Engineer: A loop aspartate beside a strand phenylalanine marks this site on a SPOR domain-containing protein from Methylobacteriaceae.

The target is: MRLYGAGFLLPVFLLAAAGTSAAAPDSGLWIVAGSFRNPDYSNFQTEAVRKASAAVRRCGLAPFNDFSGKFGFAEGYDVVVVGPYRTRVEADAVLRRLKPCVPDAFLKPGRYLGE

The starting nanobody is: QVQLVESGGALVQPGGSLRLSCAASGFTVSSANMRWYRQAPGKEREWVAAINANDDYTTYEDSVKGRFTISRDDARNTVYLQMNSLKPEDTAVYYCAAIEVIDDGFYGFGEEDLHWGQGTQVTVSS

In silico complex, binder last:
Amino acid sequence: MRLYGAGFLLPVFLLAAAGTSAAAPDSGLWIVAGSFRNPDYSNFQTEAVRKASAAVRRCGLAPFNDFSGKFGFAEGYDVVVVGPYRTRVEADAVLRRLKPCVPDAFLKPGRYLGE
Amino acid sequence: QVQLVESGGALVQPGGSLRLSCAASGFTVSSANMRWYRQAPGKEREWVAAINANDDYTTYEDSVKGRFTISRDDARNTVYLQMNSLKPEDTAVYYCAAIEVIDDGFYGFGEEDLHWGQGTQVTVSS
């Protein structure tokens, strides 16, 4: 017996329950240690990303790279990041440690929704 | 159109001082990462000093640290390089460069993101 059947019996709610579980754990303050144009999100700028990642490691930090849009940043960049950090105090301390190796590094709030 | 015009280059004796200026048009210097570079004869261009848009953080190449100061005057839309205790090895063409800040403090820092001035000659000689 179909109580609500008529023309909509097939899935009025396709994924209501399994819906859009947001990936929340990678929210916070990110340090952007590399930012290189890639407007088509094609292959990463491998040499630029490699050099920026090496610079981050020279200051004893762990780099991570992905597309800028995955962090909620301006679209069309390859980014090398460190973080996230939950407090401004912690993020500022790490940024100070990184600046000798990556003078252009800056803080940016973001939520990483990649893999 | 973004333009950067450097001035203040001169011939000075060792130990002397100069202040270089970089007048900007087409953008606001407080909204950009501003840098000084220099190129000595027969050498590649090298970074000298930077001041960031986001936090006014200043950085210096080791050989100029303590002698050079980068600063910004928002009212004049101008960046300065105060150079003290000048040495013969500071002889170079000095270039101002800018990286535009986009989207709430985000910016690119690949080579294609730099806008360059024409340069100003600094000569330190006895």

Analyst: All complexes here are modelled, and their binding outcomes are predicted rather than measured. Numbering is sequential, with no antibody scheme. Both chains have an Asp104 and a Phe106.

Engineer: Binder Asp55 grazes target Leu95 and Lys99, and binder Gly105 grazes target Phe106. Would the D55Y/G105I mutant outcompete its parent, the starting design?

Analyst: No, it would plausibly lose badly, and no reliable complex emerges. Isoleucine may restrict a CDR3 turn that glycine allows, though either change could be responsible.

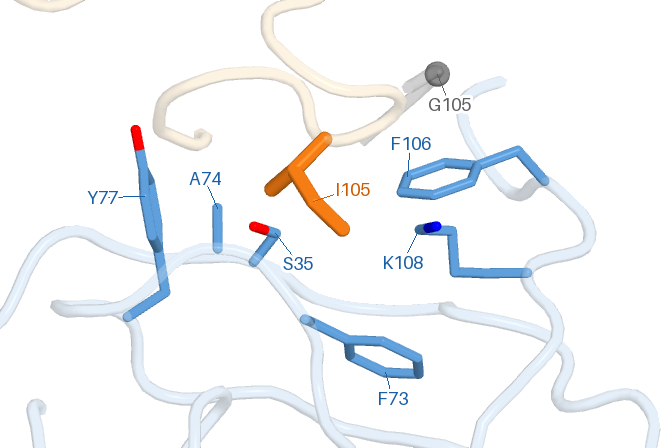
G105I on the parent's pose, with the old side chain gray, the new orange, and target residues, including Phe73, Tyr77 and Phe106, blue. Each close-up shows one of several predicted models, with close polar atoms joined by dashes; the text goes by what most predictions agree on, which may be fewer bonds.

Engineer: In CDR3, Ile102 rests against target Ala74 and Tyr77, while Gly110 skims target Ser35 and Phe36. Is binding preserved, improved or reduced following I102R/G110V?

Analyst: Greatly reduced in the prediction, with no dependable pose. Arginine brings charge to a nonpolar contact, and valine may crowd the target's strand.

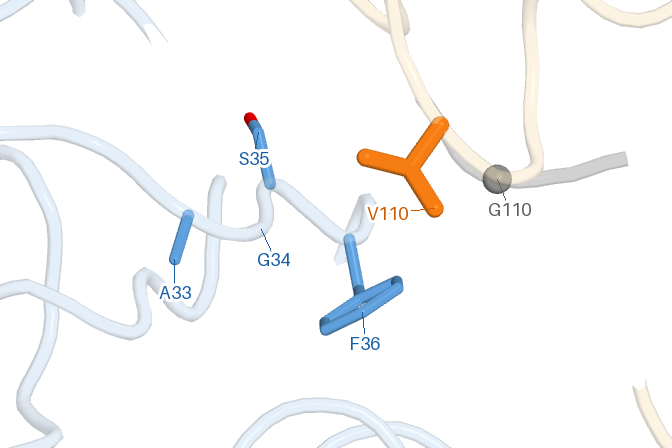
G110V beside target Gly34, Ser35 and Phe36.

Engineer: Binder Arg35 forms a salt bridge with target Asp104. Binder Tyr107 hydrogen-bonds to that aspartate's backbone and to target Ser35, and leans on target Phe106. How would R35P/Y107M change engagement?

Analyst: It sharply weakens predicted engagement, leaving the placement uncertain. Losing both the charge pair and the tyrosine hydroxyl could release the aspartate, and proline may distort the binder's strand.

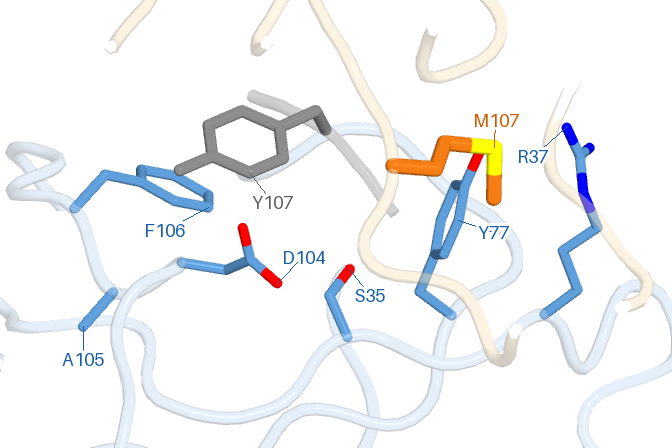
Y107M on the parent's pose, near target Ser35, Asp104 and Phe106.

Engineer: Thr58 in CDR2 and Leu114 in CDR3 make no lasting target contact. I'm curious whether T58I/L114Y leaves the target bound more firmly.

Analyst: Yes, more firmly by prediction, and this becomes the parent. Binder Ile58 makes no steady contact either, but Tyr114 hydrogen-bonds to target Asp104, which leucine's side chain cannot do. That is the likelier cause, though the pair doesn't isolate it.

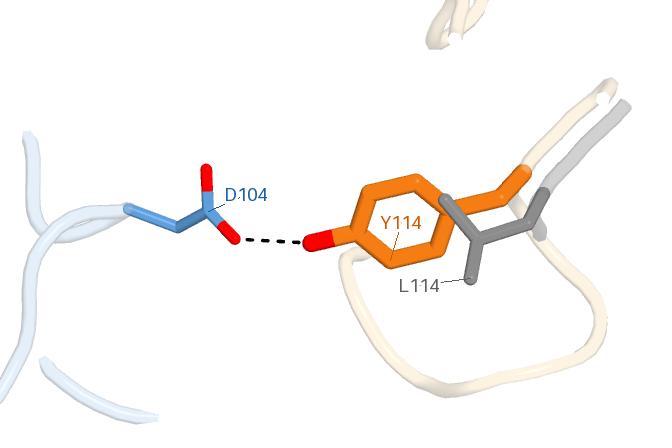
L114Y beside target Asp104.

Engineer: Binder Asn52 has no steady partner, and Glu112 lies against target Arg37. Will N52T/E112D let the binder engage more strongly?

Analyst: No, less strongly in the model. Binder Thr52 just brushes target Lys99, while Asp112 loses hold of target Arg37. Aspartate keeps the charge but may be a carbon too short.

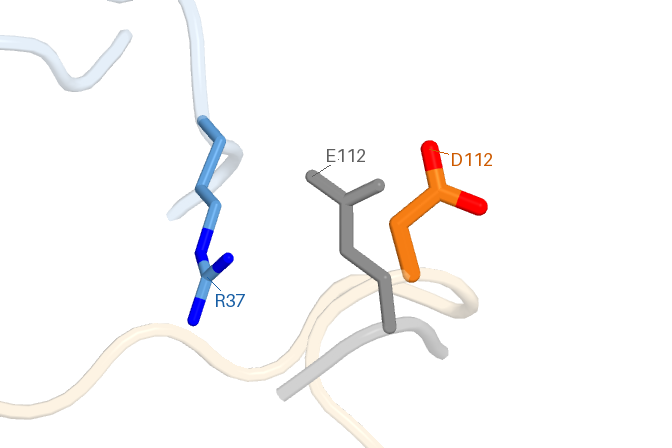
E112D near target Arg37.

Engineer: Binder Tyr57 lightly touches target Lys99, and binder Asp104 pairs with target Lys108. Tell me if Y57H/D104P compromises binding.

Analyst: Yes, predicted binding is severely compromised, and no convincing pose remains. Proline removes a charge and constrains the CDR3 backbone, which may matter more than the marginal CDR2 contact.

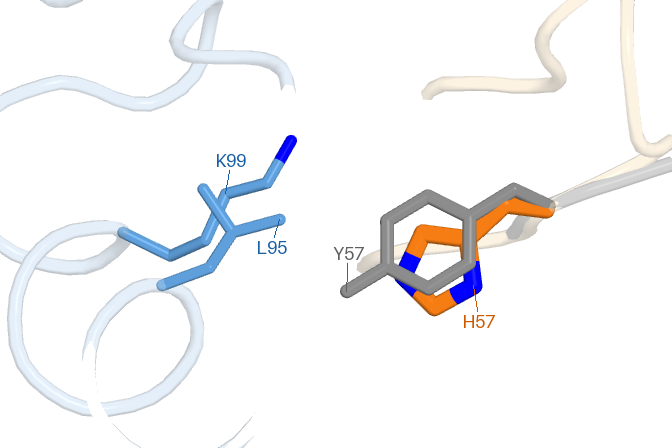
Y57H on the parent's pose, near target Leu95 and Lys99.

Engineer: Binder Ile102 contacts target Tyr77, and binder Phe106 nestles among target Phe73, Ala74, Tyr77, Val79 and Phe106. Would I102L/F106S outcompete the parent?

Analyst: No, it is predicted to lose. Binder Leu102 keeps the tyrosine contact and binder Asp104 gains a hydrogen bond to target Ala74, but Ser106 hardly reaches the pocket walls. A small polar side chain probably leaves that hydrophobic space unfilled.

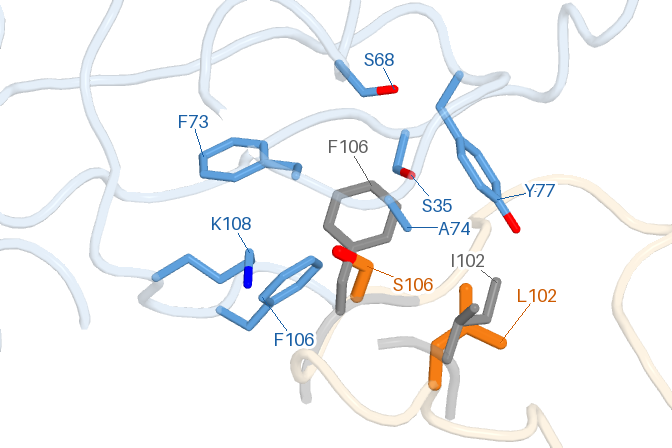
I102L/F106S among target Phe73, Ala74, Tyr77 and Phe106.

Engineer: Binder Arg35 still pairs with target Asp104, and Tyr57 grazes target Lys99. Is binding preserved, improved or reduced following R35H/Y57W?

Analyst: Improved, as computed, and both changes carry forward. Binder His35 hydrogen-bonds to target Asp104 and touches Pro103, while binder Trp57 spreads over target Asp92, Leu95 and Arg96. Compact histidine may let the target's loop sit closer, although tryptophan's share is unresolved here.

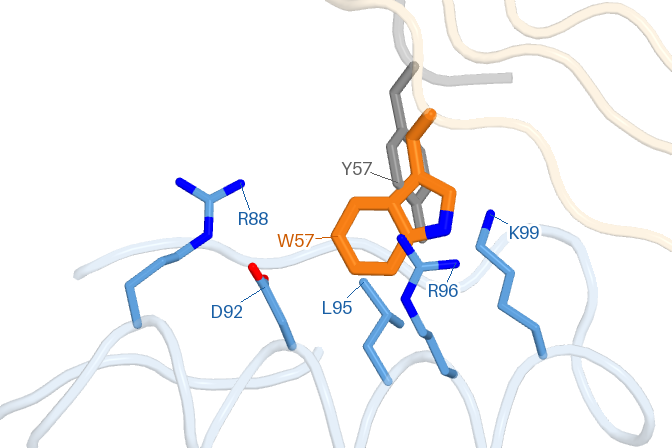
Y57W near target Asp92, Leu95, Arg96 and Lys99.

Engineer: In this parent, binder Asn52 hydrogen-bonds to target Lys99. How would N52T alone change engagement?

Analyst: It strengthens predicted engagement, giving a new parent. Binder Thr52 and Ala50 settle against target Pro103, and binder Asp55 forms a salt bridge with target Lys99. Threonine's methyl group probably suits the proline ring. The earlier N52T/E112D loss may thus reflect E112D, though that parent was different.

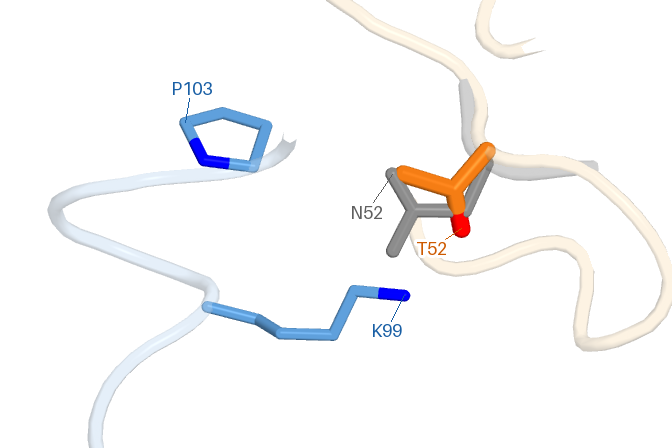
N52T near target Lys99 and Pro103, with the old binder laid onto the new pose.

Engineer: Asn33 in CDR1 hydrogen-bonds to target Asp104, and Gly108 in CDR3 skims target Ser35 and Tyr77. Does N33M/G108V leave the target bound more firmly?

Analyst: No, far less firmly by prediction, without a trustworthy pose. Methionine's side chain cannot donate that hydrogen bond, and valine may not tolerate glycine's backbone shape.

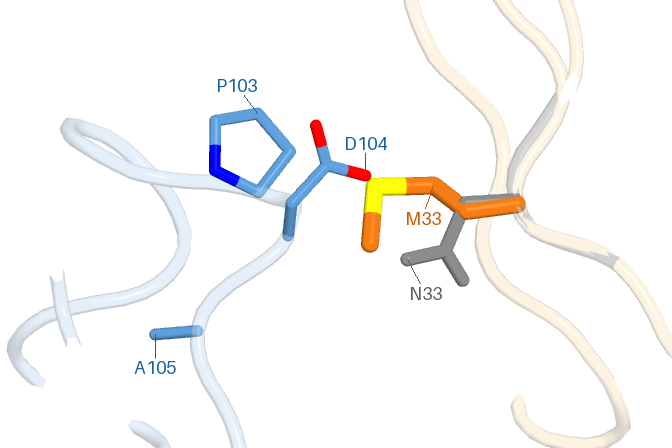
N33M on the parent's pose, near target Pro103 and Asp104.

Engineer: Binder Phe106 now reaches target Val32 and Lys108 as well as its aromatic pocket. Will F106L let the binder engage more strongly?

Analyst: No, about as strongly in the model, so the parent stays. Leucine still meets target Phe73, Tyr77 and Val79. This suggests that hydrophobic bulk matters more here than an aromatic ring.

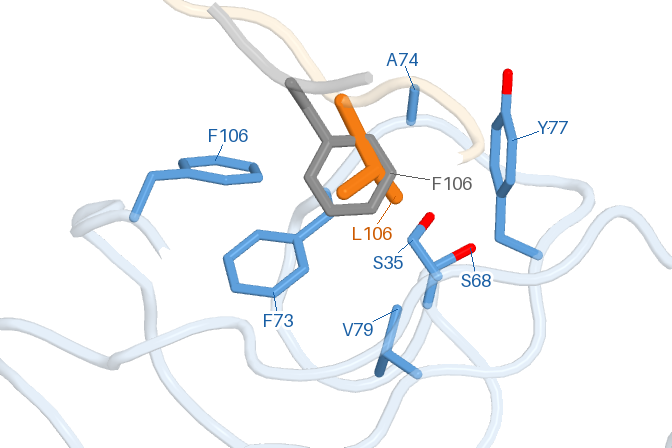
F106L among target Phe73, Tyr77 and Val79.

Engineer: Binder Ile99 just reaches target Asp104, and Gly108 skims target Ser35 and Tyr77. Tell me if I99R/G108A compromises binding.

Analyst: Yes, modelled binding suffers greatly. Binder Arg99 only grazes the aspartate, forming no salt bridge, and Ala108 brushes target Arg37. Binder Gly110 loses its backbone bond to target Ser35, and binder Asp55 its salt bridge. Even a methyl group may disturb this turn, or arginine may fit poorly at the base of CDR3.

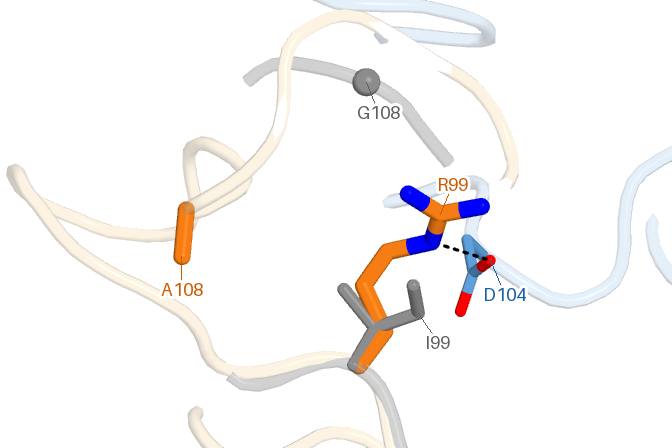
I99R/G108A with target Asp104, the old binder laid onto the new pose.

Engineer: Binder Phe109 covers target Val32 through Ser35, Asp104 and Phe106, and bonds backbone to backbone with that serine. Would F109V outcompete the parent?

Analyst: No, it is expected to lose by a wide margin. Valine keeps the backbone bond but packs only against target Gly34. This single change isolates the side chain, and valine is probably too short to span the surface the ring covers.

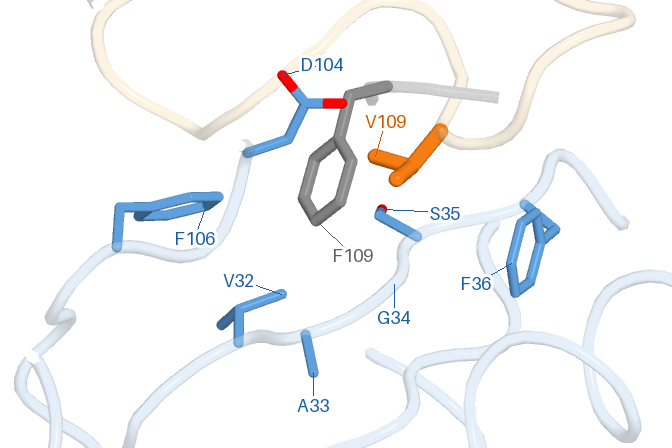
F109V near target Gly34, Ser35, Asp104 and Phe106.

Engineer: Binder Phe106 fills the hydrophobic pocket, and Tyr114 hydrogen-bonds to target Asp104. Is binding preserved, improved or reduced following F106D/Y114L?

Analyst: Heavily reduced in the prediction, with no credible complex. Burying a carboxylate among nonpolar groups is likely costly, and leucine also gives up the hydrogen bond.

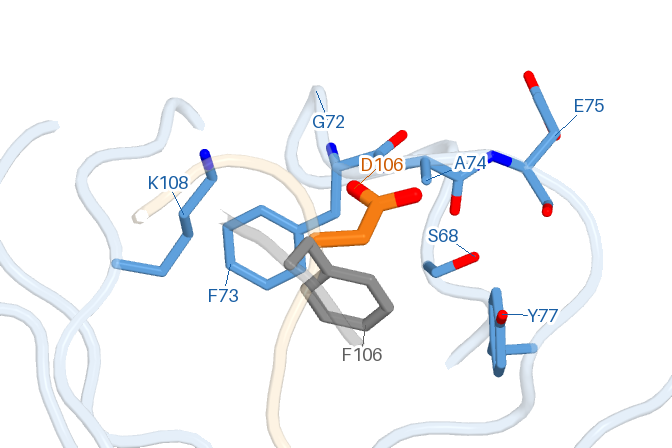
F106D on the parent's pose, near target Phe73, Ala74 and Tyr77.

Engineer: Binder His35 hydrogen-bonds to target Asp104, and Trp57 now lies against target Lys99 and Pro100. How would H35R/W57Y change engagement?

Analyst: It greatly weakens computed engagement. Arginine restores the salt bridge and tyrosine still meets target Lys99, but binder Asn33 loses target Asp104 and binder Ala50 loses target Pro103. The longer arginine may displace its neighbours' contacts.

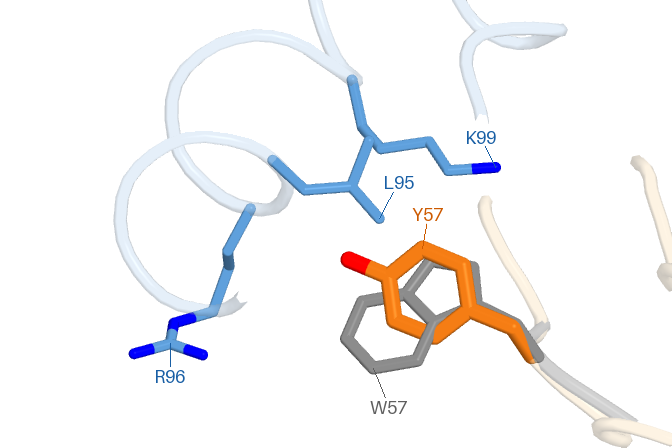
W57Y near target Leu95, Arg96 and Lys99, with the old binder laid onto the new pose.

Engineer: Binder Asn54 has no steady contact, while Trp57 rests on target Lys99 and Pro100. I'm curious whether N54R/W57Y leaves the target bound more firmly.

Analyst: Yes, more firmly by prediction, and this mutant becomes the parent. Binder Tyr57 keeps both contacts and Arg54 makes no lasting one, so the contacts don't explain the gain. It does point to H35R as the likelier cause of the preceding loss.

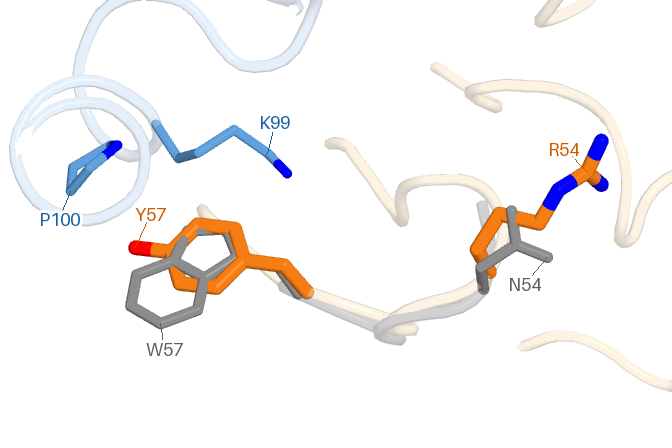
N54R/W57Y with target Lys99 and Pro100.

Engineer: Binder Ala50 touches target Pro103, and Tyr57 covers target Lys99 and Pro100. Will A50I/Y57D let the binder engage more strongly?

Analyst: No, less strongly as modelled. Binder Ile50 reaches target Pro103 and Asp104, but binder Asp57 finds no steady partner and Thr52 loses its packing. Aspartate probably lacks the surface a ring offers, and isoleucine may wedge CDR2 away.

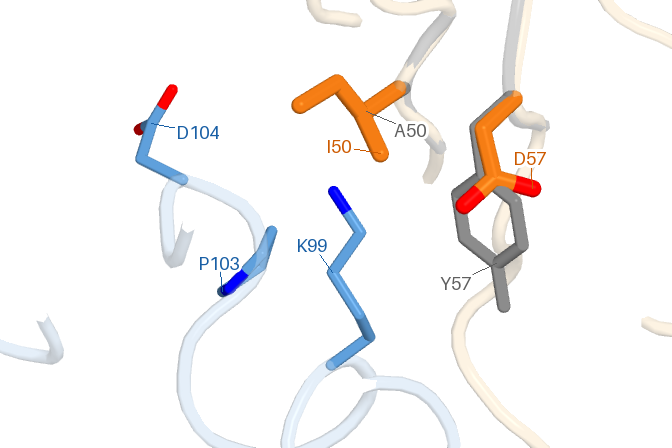
A50I/Y57D near target Lys99, Pro103 and Asp104, with the old binder laid onto the new pose.

Engineer: Binder His35 hydrogen-bonds to target Asp104, while Val101 in CDR3 has no stable contact. Tell me if H35R/V101L compromises binding.

Analyst: Yes, predicted binding falls steeply. Binder Leu101 makes no steady contact, and Arg35 regains its salt bridge, but binder Ala50 again loses target Pro103, and framework Glu44 loses target Lys51. The repeated pattern suggests arginine fits worse than histidine, though it is never changed alone.

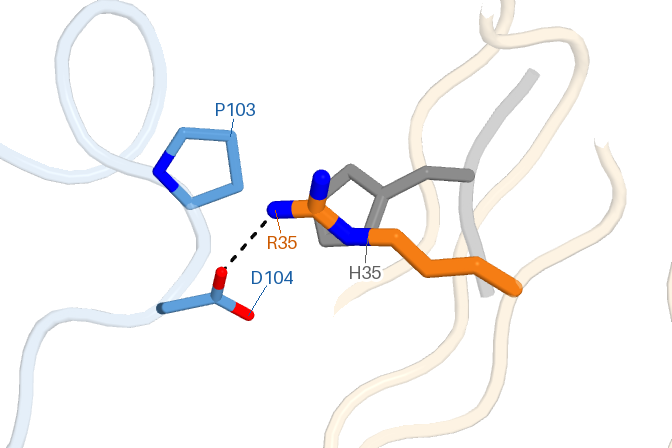
H35R beside target Pro103 and Asp104.

Engineer: Which design comes out best overall?

Analyst: The one carrying R35H/N52T/N54R/T58I/L114Y, with position 57 back at tyrosine. It is predicted to bind far better than the start, with a confidently modelled interface.

Its sequence is: QVQLVESGGALVQPGGSLRLSCAASGFTVSSANMHWYRQAPGKEREWVAAITARDDYITYEDSVKGRFTISRDDARNTVYLQMNSLKPEDTAVYYCAAIEVIDDGFYGFGEEDYHWGQGTQVTVSS

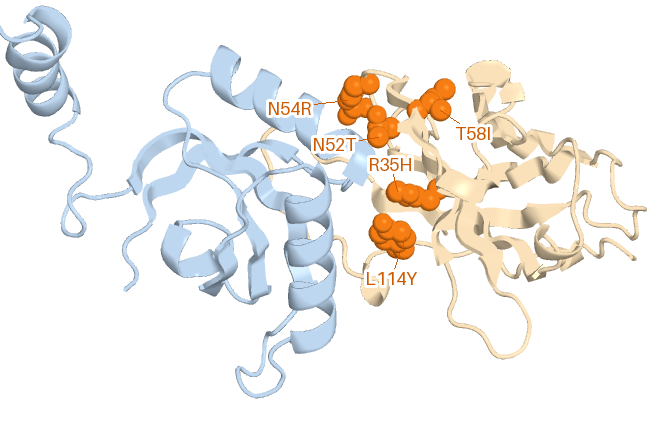
The final complex, with the target pale blue, the binder pale orange, and side chains that differ from the start as orange spheres.

Engineer: What does this target want from a binder?

Analyst: The predictions favor two hydrophobic anchors in CDR3. Position 109 wants phenylalanine's broad ring across the target's strands, while 106 accepts phenylalanine or leucine against target Phe73, Tyr77 and Val79. The backbones of binder Tyr107, Phe109 and Gly110 hold target Ser35.

Around target Asp104, they favor hydrogen-bond donors: binder Asn33, His35 and Tyr114. In CDR2, they favor compact Ala50 and Thr52 against target Pro103, and a ring at 57 over target Lys99 and Pro100. Binder acids meet the basic residues, with Asp55 at target Lys99, and Glu112 and Asp113 at target Arg37.

They disfavor shrinking binder Phe109. On the less certain evidence of paired changes, they also disfavor small polar residues at binder position 106, arginine at 35 despite its salt bridge, proline at 35 or 104, and replacing the CDR3 glycines at 105, 108 and 110.